The target was a phage-related protein from Paraburkholderia. Its site was largely helical and rich in arginine, bordered by loops that included the N-terminal segment.

Target sequence: MYKISNVKPLAFCGSALTDLKRFPEKTRNEAGRQLRRVQHGLDPHNWKPMNPVGPGVREIRIRDEHGAFRVLYAASIRNAIHVLHCFKKKTEKTAFTDLSLARQRYRAALIQEESEL

The binder was a nanobody, with this starting sequence: EVQLLESGGGEVQPGGSLRLSCAASGFTFSTSEMSWYRQAPGKQREWVSTIDDSGRTDYAESVKGRFTISRDNAKNTLYLQMSSLRAEDTAVYYCAADRPLRIIGGFYIITPADYWGQGTLVTVKP

Predicted starting complex, target first:
Amino acid sequence: MYKISNVKPLAFCGSALTDLKRFPEKTRNEAGRQLRRVQHGLDPHNWKPMNPVGPGVREIRIRDEHGAFRVLYAASIRNAIHVLHCFKKKTEKTAFTDLSLARQRYRAALIQEESEL
Amino acid sequence: EVQLLESGGGEVQPGGSLRLSCAASGFTFSTSEMSWYRQAPGKQREWVSTIDDSGRTDYAESVKGRFTISRDNAKNTLYLQMSSLRAEDTAVYYCAADRPLRIIGGFYIITPADYWGQGTLVTVKP
Repeated sequence: MYKISNVKPLAFCGSALTDLKRFPEKTRNEAGRQLRRVQHGLDPHNWKPMNPVGPGVREIRIRDEHGAFRVLYAASIRNAIHVLHCFKKKTEKTAFTDLSLARQRYRAALIQEESEL
Repeated sequence: EVQLLESGGGEVQPGGSLRLSCAASGFTFSTSEMSWYRQAPGKQREWVSTIDDSGRTDYAESVKGRFTISRDNAKNTLYLQMSSLRAEDTAVYYCAADRPLRIIGGFYIITPADYWGQGTLVTVKP
């Protein structure tokens, strides 16, 4: 499998890939499309910064007939897009547990990248 | 059974234009995300442009403003209109079909495309 010179790979933290796979099919397809844009160095069509999780962390925002969904990622860690957490919003506010999990995974990803130097 | 056949490559002067075509068969073209990639001699393959099933387009920064991707779902054909061509655009250009439903296990998606054409050579003469 050849690397593509202007496309960053994806790294899914913890259970993030499994959680993304459990999104409804249309929602999962849209999330994949948005993540592919990020791999190409573009912004998602609908996103917000998530600085409480970490510097450069963003949330991709998807809303459809199945609800409101979020994909938290970091693009600033060692030439890979780290997908930190994928979840459906239950309330207007992002739950403290979702933020805490994403922050834990962000810190772990930073430590892992430093040890590979 | 999936086939992607590129055409339209050739020699062109700097500043010139070419239109590439990719005839697709063996899959449902109208619901597929389609892309162009290119590979210059001695270089790694690079992404050029993508068009999804709803017609949304994206371009690599190196070609933005000069290249236009389009599709004709009635003809199962993908296009790349190239203008203001430069020497660094010299490459073999590949048509690729992505499956938007594909989530690959593991931590990396190394290539977004499942199917590739054989390529068409574009040479921009100095």

All structures and outcomes here were computed predictions, untested by experiment. Residues are numbered sequentially along each chain, without an antibody numbering scheme.

Initially, the binder's Glu33 in CDR1 formed a salt bridge with target Arg36. In CDR2, Asp52 and Asp53 paired with target Arg33, Asp58 with target Arg37, and Arg56 with target Glu30. The framework met target Ile4, Ser5, Asn6 and His40, while CDR3 contributed Ile103. Each candidate was made from, and compared with, the best design so far, called the template.

The first candidate changed aspartate 58 to glutamate and, in CDR3, glycine 105 to aspartate. Computed binding went down sharply. Asp58 had rested against target Arg37 and Leu42, whereas Gly105 had no regular partner. The complex could not be modelled reliably, so either a longer acid or a less flexible loop could have been responsible.

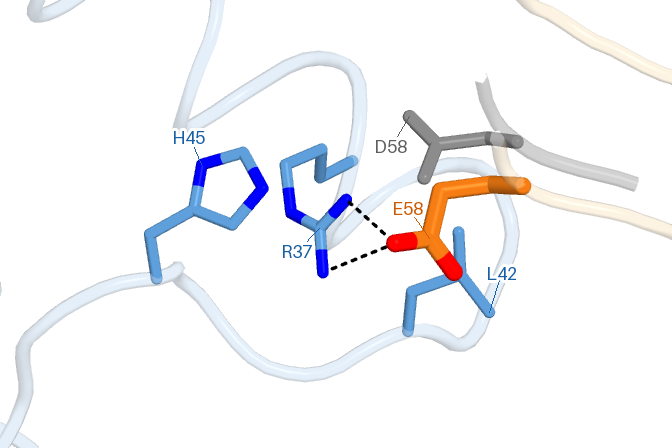
Aspartate 58 to glutamate, with the old side chain gray, the new one orange, and target Arg37, Leu42 and His45 blue. Only one of the repeated predictions is pictured each time, with dashes for its possible hydrogen bonds; a bond that most other predictions lack is treated as absent in the text.

Mutating aspartate 52 to tyrosine and isoleucine 103 to phenylalanine was predicted to impair binding severely. Asp52 had lain against target Arg33, and Ile103 against target Leu17, Lys21 and Arg28. Aromatic rings may have crowded these spots, although no dependable structure emerged to show it.

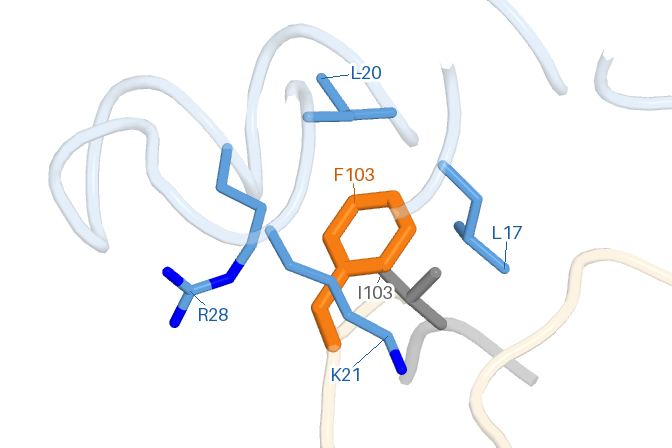
Isoleucine 103 to phenylalanine, with target Leu17, Leu20, Lys21 and Arg28.

A candidate combining aspartate 58 to tryptophan with isoleucine 104 to methionine in CDR3 scored below the template. Its placement was uncertain. Tryptophan could not supply the charge that had paired with target Arg37, a plausible cost, while Ile104 had had no consistent contact to lose.

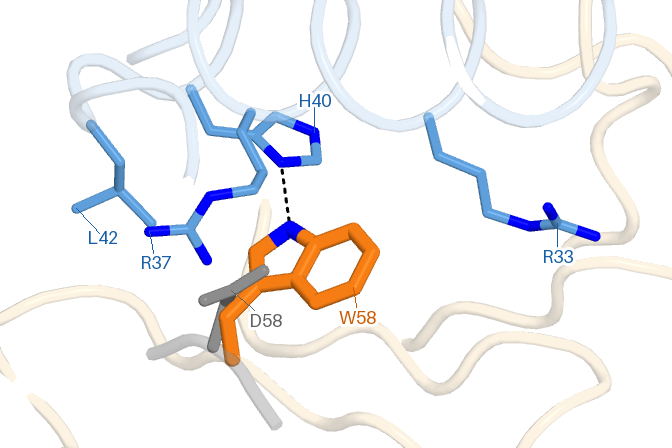
Aspartate 58 to tryptophan, with target Arg33, Arg37, His40 and Leu42.

Two CDR3 mutations, phenylalanine 107 to tyrosine and isoleucine 110 to tryptophan, were together predicted to be very damaging. Neither original residue had engaged the target steadily, and the new complex was poorly defined, so contacts did not explain the loss.

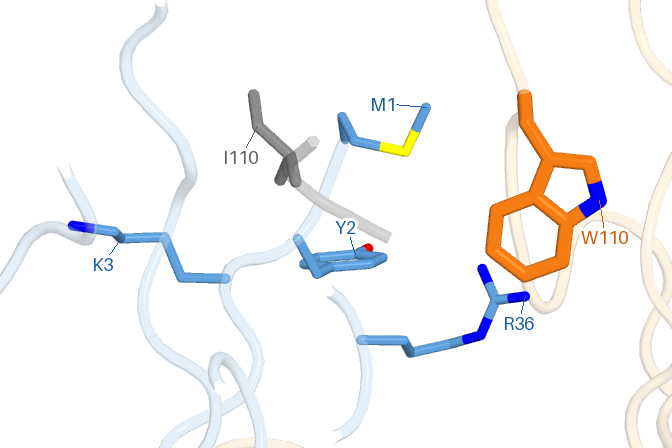
Isoleucine 110 to tryptophan, overlaid on the template's pose, with target Met1, Tyr2, Lys3 and Arg36.

With glutamate 33 to arginine and isoleucine 110 to threonine, computed binding went far down. The first mutation put a positive charge where an acid had paired with target Arg36. Repulsion was a reasonable inference, but there was no trustworthy geometry, and an effect of Thr110 could not be excluded.

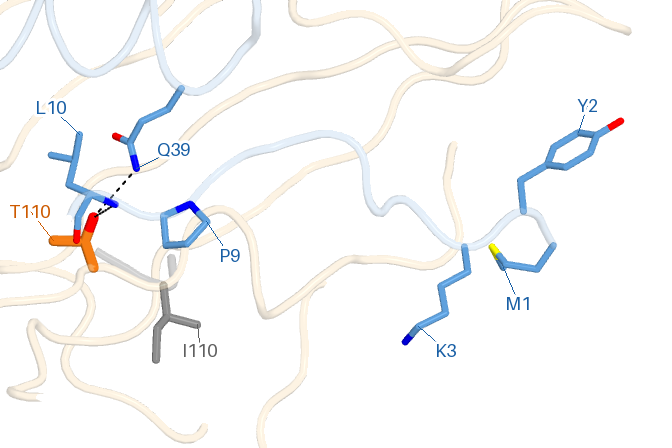
Isoleucine 110 to threonine, with target Met1, Tyr2, Lys3, Pro9, Leu10 and Gln39.

Changing aspartate 52 to tyrosine alongside aspartate 53 to glutamate was predicted to impair binding. Both aspartates had formed salt bridges with target Arg33. A bulky ring beside a lengthened acid may have fitted poorly around that arginine, though the new arrangement remained unresolved.

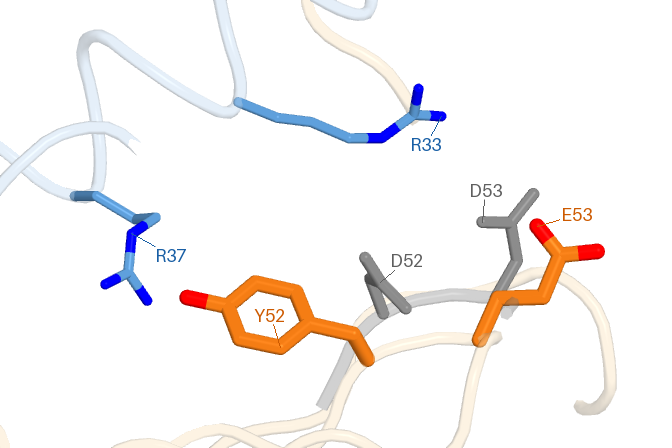
Aspartate 52 to tyrosine and aspartate 53 to glutamate, with target Arg33 and Arg37.

Tyrosine 59 to isoleucine in CDR2, paired with phenylalanine 107 to tryptophan, was predicted to be tolerated, scoring about level with the template. Tyr59 had only grazed target Leu42, and neither new side chain found a lasting partner, suggesting that little depended on them. The mutations were not kept.

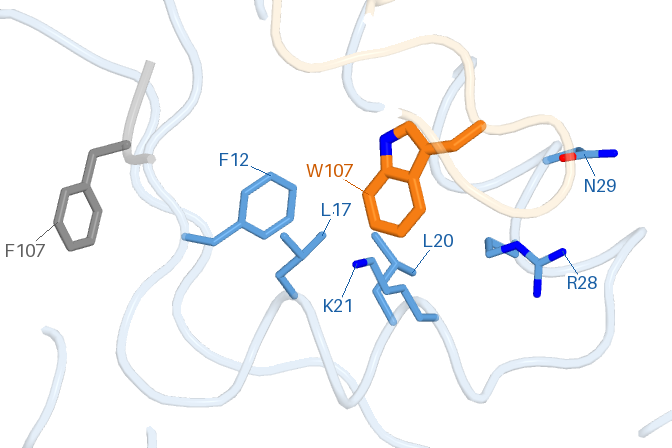
Phenylalanine 107 to tryptophan, with the template overlaid on the new pose, near target Phe12, Leu17, Leu20 and Arg28.

The candidate carrying glutamate 33 to glutamine and arginine 56 to isoleucine scored far below the template. Arg56, though close to the like charge of target Arg33, had paired with target Glu30 and leaned on target His45. Neutral replacements could preserve neither its salt bridge nor the one from Glu33 to target Arg36, perhaps explaining why no convincing complex appeared.

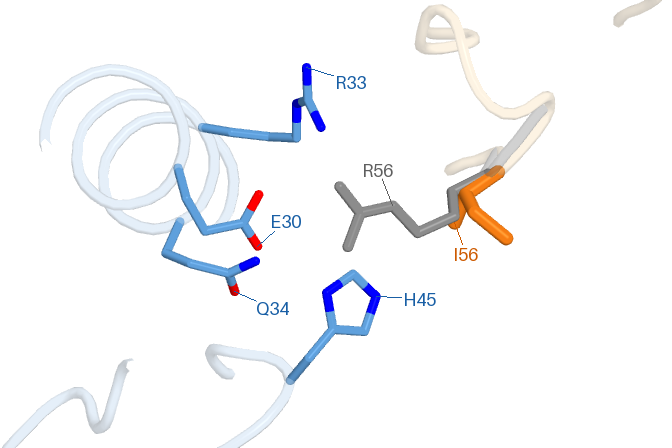
Arginine 56 to isoleucine, overlaid on the template's pose, with target Glu30, Arg33, Gln34 and His45.

When aspartate 52 to tyrosine accompanied isoleucine 110 to phenylalanine, computed binding went down. The binder's position was again unclear. Every candidate with Tyr52 had lost ground, hinting that a ring was unsuitable beside target Arg33, but this mutation was never tested alone.

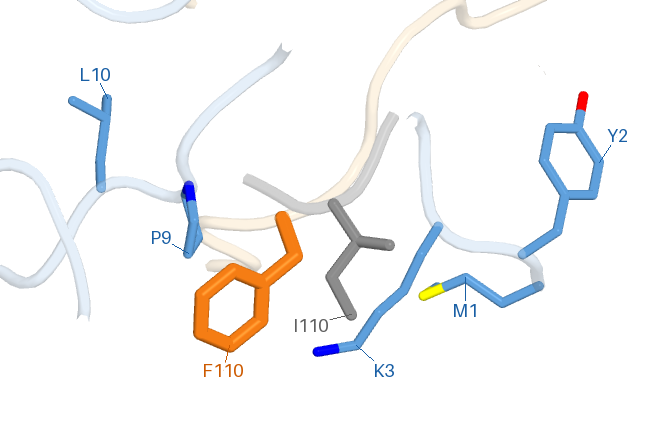
Isoleucine 110 to phenylalanine, with target Met1, Tyr2, Lys3, Pro9 and Leu10.

Arginine 56 to asparagine, with tyrosine 108 to arginine in CDR3, was predicted to be severely damaging. Tyr108 had made no persistent contact, whereas the short, neutral Asn56 could not reproduce the salt bridge to target Glu30. The model was too uncertain to reveal any replacement contacts.

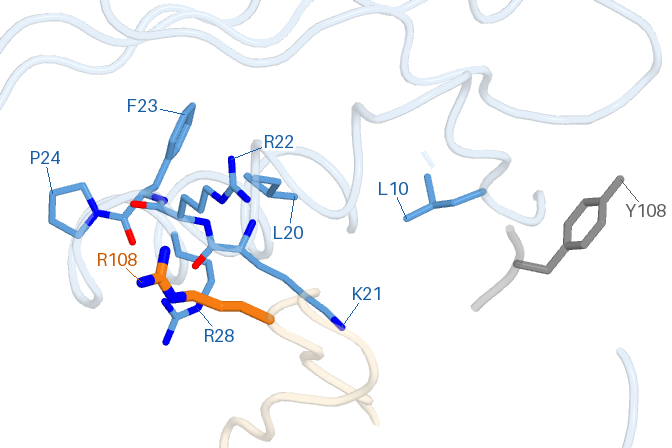
Tyrosine 108 to arginine, overlaid on the template's pose, with target residues including Leu10, Leu20, Lys21 and Arg28.

Mutating aspartate 58 to glutamine and phenylalanine 107 to leucine sent computed binding steeply down. No reliable arrangement was found. Glutamate, tryptophan and glutamine at position 58 had all accompanied losses, consistent with a preference for a short acid beside target Arg37, although each came with a second mutation.

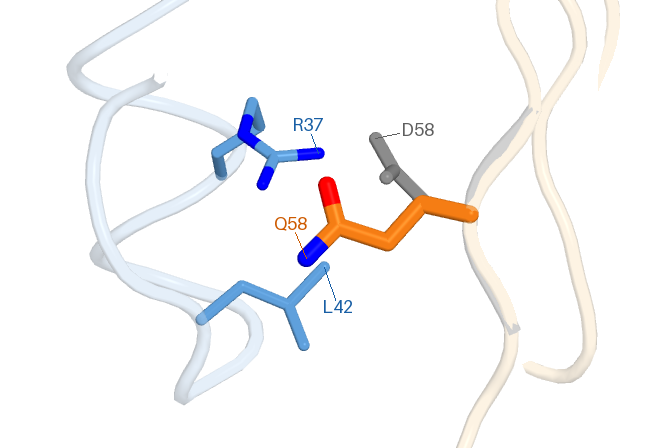
Aspartate 58 to glutamine, overlaid on the template's pose, with target Arg37 and Leu42.

On its own, tyrosine 108 to arginine left computed binding about unchanged. Arg108 and Ile109 gained backbone hydrogen bonds to target Ala11 and Leu10, respectively, without evident net benefit. This tolerance pointed to Asn56 as the likelier cause of the earlier paired loss. The starting design remained the template.

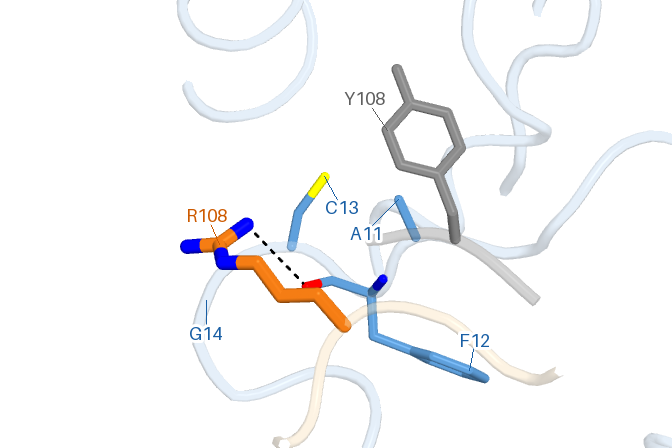
Tyrosine 108 to arginine, with the template overlaid on the new pose, near target Ala11, Phe12, Cys13 and Gly14.

Aspartate 53 to serine, together with aspartate 98 to threonine in CDR3, was predicted to improve binding. Ser53 gave up the salt bridge to target Arg33, but the binder's Asp58 acquired one. Thr98 settled against target Arg36, which Asp98 had only brushed. Closer packing may have helped while a neighbouring acid covered for the lost charge, though the two effects were not separated. This candidate became the template.

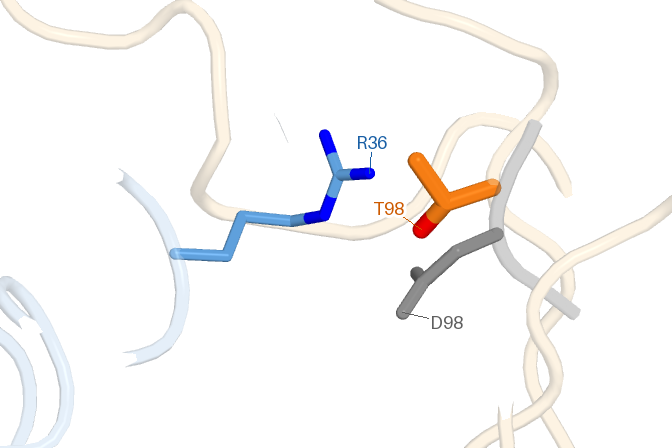
Aspartate 98 to threonine, with target Arg36.

A candidate with proline 100 to serine and leucine 101 to aspartate, both in CDR3, scored above the new template. Local contacts actually thinned: position 100 eased away from target Asn29, position 101 left target Leu20, and Ile103 left target Leu17 and Lys21. Elsewhere, hydrogen bonds involving the backbone appeared from Tyr108 to target Leu10 and from Pro112 to target Arg36. Removing proline's constraint or adding a solvent-friendly acid may have let the loop settle differently. Both mutations were carried forward.

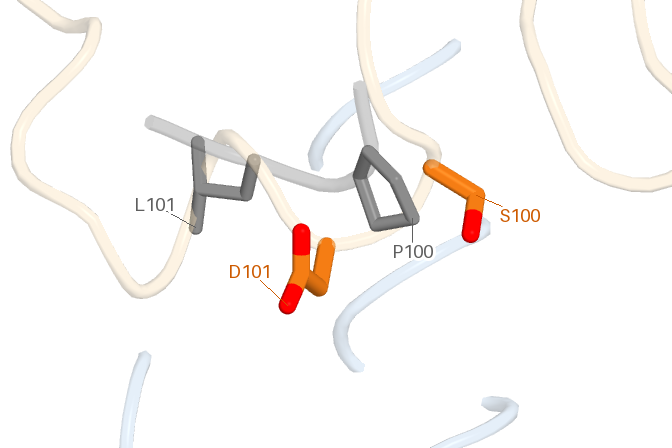
Proline 100 to serine and leucine 101 to aspartate, with the template overlaid on the new pose and no target residue near enough to draw.

Threonine 50 to isoleucine in CDR2 was predicted to be damaging. Thr50 had made glancing contact with target His40, and the larger, nonpolar isoleucine only skimmed target Arg36 and His40. The binder shifted, bringing Phe107 against target Leu20 and Gly32 but breaking both recently gained hydrogen bonds and the contact of Tyr108 with target Ala11. The shift apparently cost more than it returned, and Thr50 was retained.

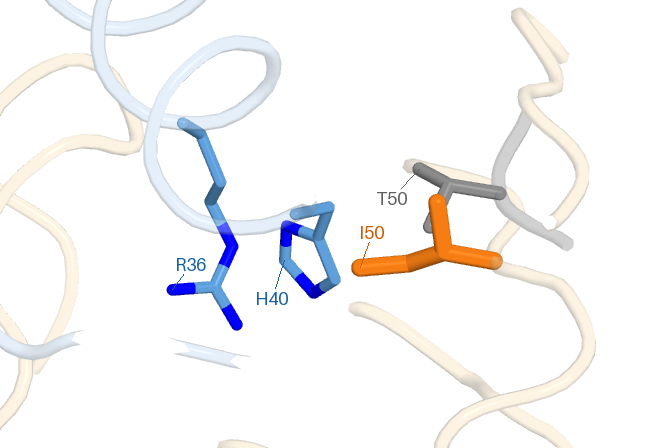
Threonine 50 to isoleucine, with target Arg36 and His40.

With the single mutation glutamate 33 to aspartate, computed binding went up. Glutamate had engaged target Arg36, whereas aspartate, one methylene shorter, lay against both target Arg33 and Arg36 and formed salt bridges with each. Ser100 gained a backbone hydrogen bond to target Asn29, while Arg56 and Ile103 gained contacts with target His45 and Arg33, respectively. Losses included the salt bridge of Asp52 and the hydrogen bond of Pro112. One acid shared between two arginines seemed the better arrangement, and this candidate became the template.

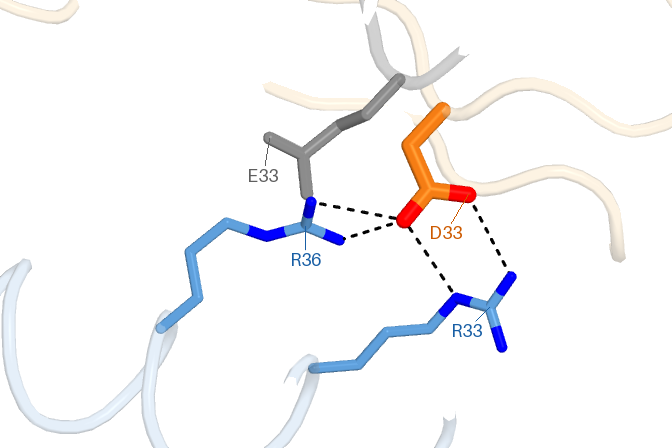
Glutamate 33 to aspartate, with target Arg33 and Arg36.

Changing aspartate 33 to tryptophan and aspartate 101 to lysine was predicted to impair binding greatly. Tryptophan still lay against target Arg33 and Arg36 but formed no salt bridges, and Lys101 lost the faint contacts of Asp101 with target Glu25 and Asn29. The binder moved, and although Asp52 and Asp58 paired with target Arg33, Ser100 lost its hydrogen bond. Trading two acids for a ring and a positive charge probably suited this basic surface poorly, and neither mutation was kept.

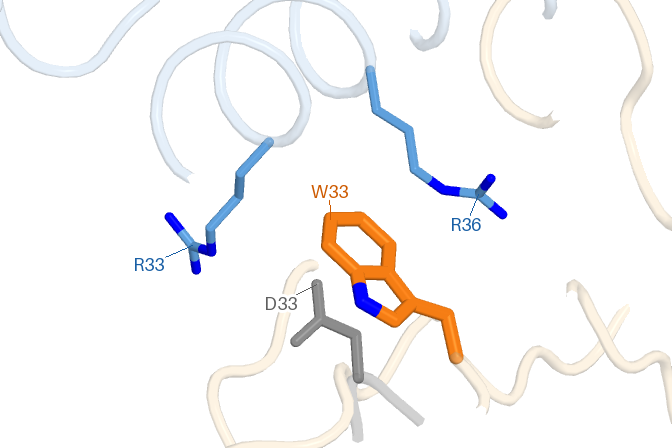
Aspartate 33 to tryptophan, with target Arg33 and Arg36.

The best design overall therefore combined glutamate 33 to aspartate, aspartate 53 to serine, aspartate 98 to threonine, proline 100 to serine and leucine 101 to aspartate. It scored far above the start, with a confidently predicted interface.

Final sequence: EVQLLESGGGEVQPGGSLRLSCAASGFTFSTSDMSWYRQAPGKQREWVSTIDSSGRTDYAESVKGRFTISRDNAKNTLYLQMSSLRAEDTAVYYCAATRSDRIIGGFYIITPADYWGQGTLVTVKP

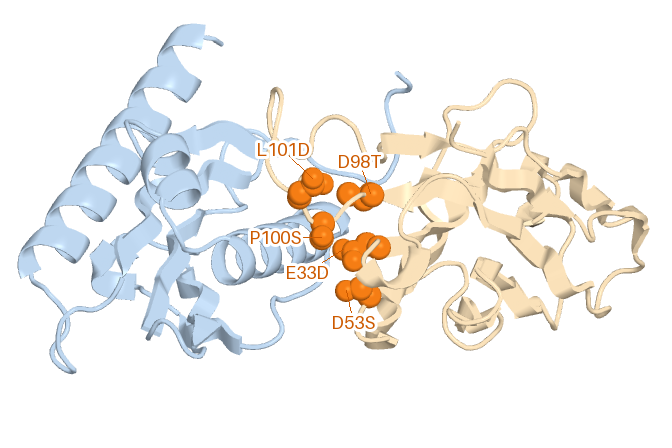
The final complex, with the target pale blue, the binder pale orange and side chains that differ from the start as orange spheres.

The predictions favored well-placed short acids facing the target's arginines: Asp33 against target Arg33 and Arg36, and Asp58 against target Arg37 and Leu42. A positive Arg56 complemented them at target Glu30. Placement seemed to matter more than the number of acids, since Asp53 and Asp98 could be replaced together to advantage.

Around these charges, the favored design used framework Tyr37, Gln44, Arg45 and Trp47 to hold the target's N-terminal segment through packing and backbone hydrogen bonds. CDR3 supplied nonpolar side chains, with Ile103 and Ile104 along the helical surface, Ile109 on target Leu10 and Pro112 on target Ile4, while Ser100 hydrogen-bonded to target Asn29. The predictions argued against isoleucine at binder position 50 and, on the less direct evidence of paired mutations, against removing the charge at 33 or 56, replacing Asp58 or Ile110, or placing tyrosine at 52.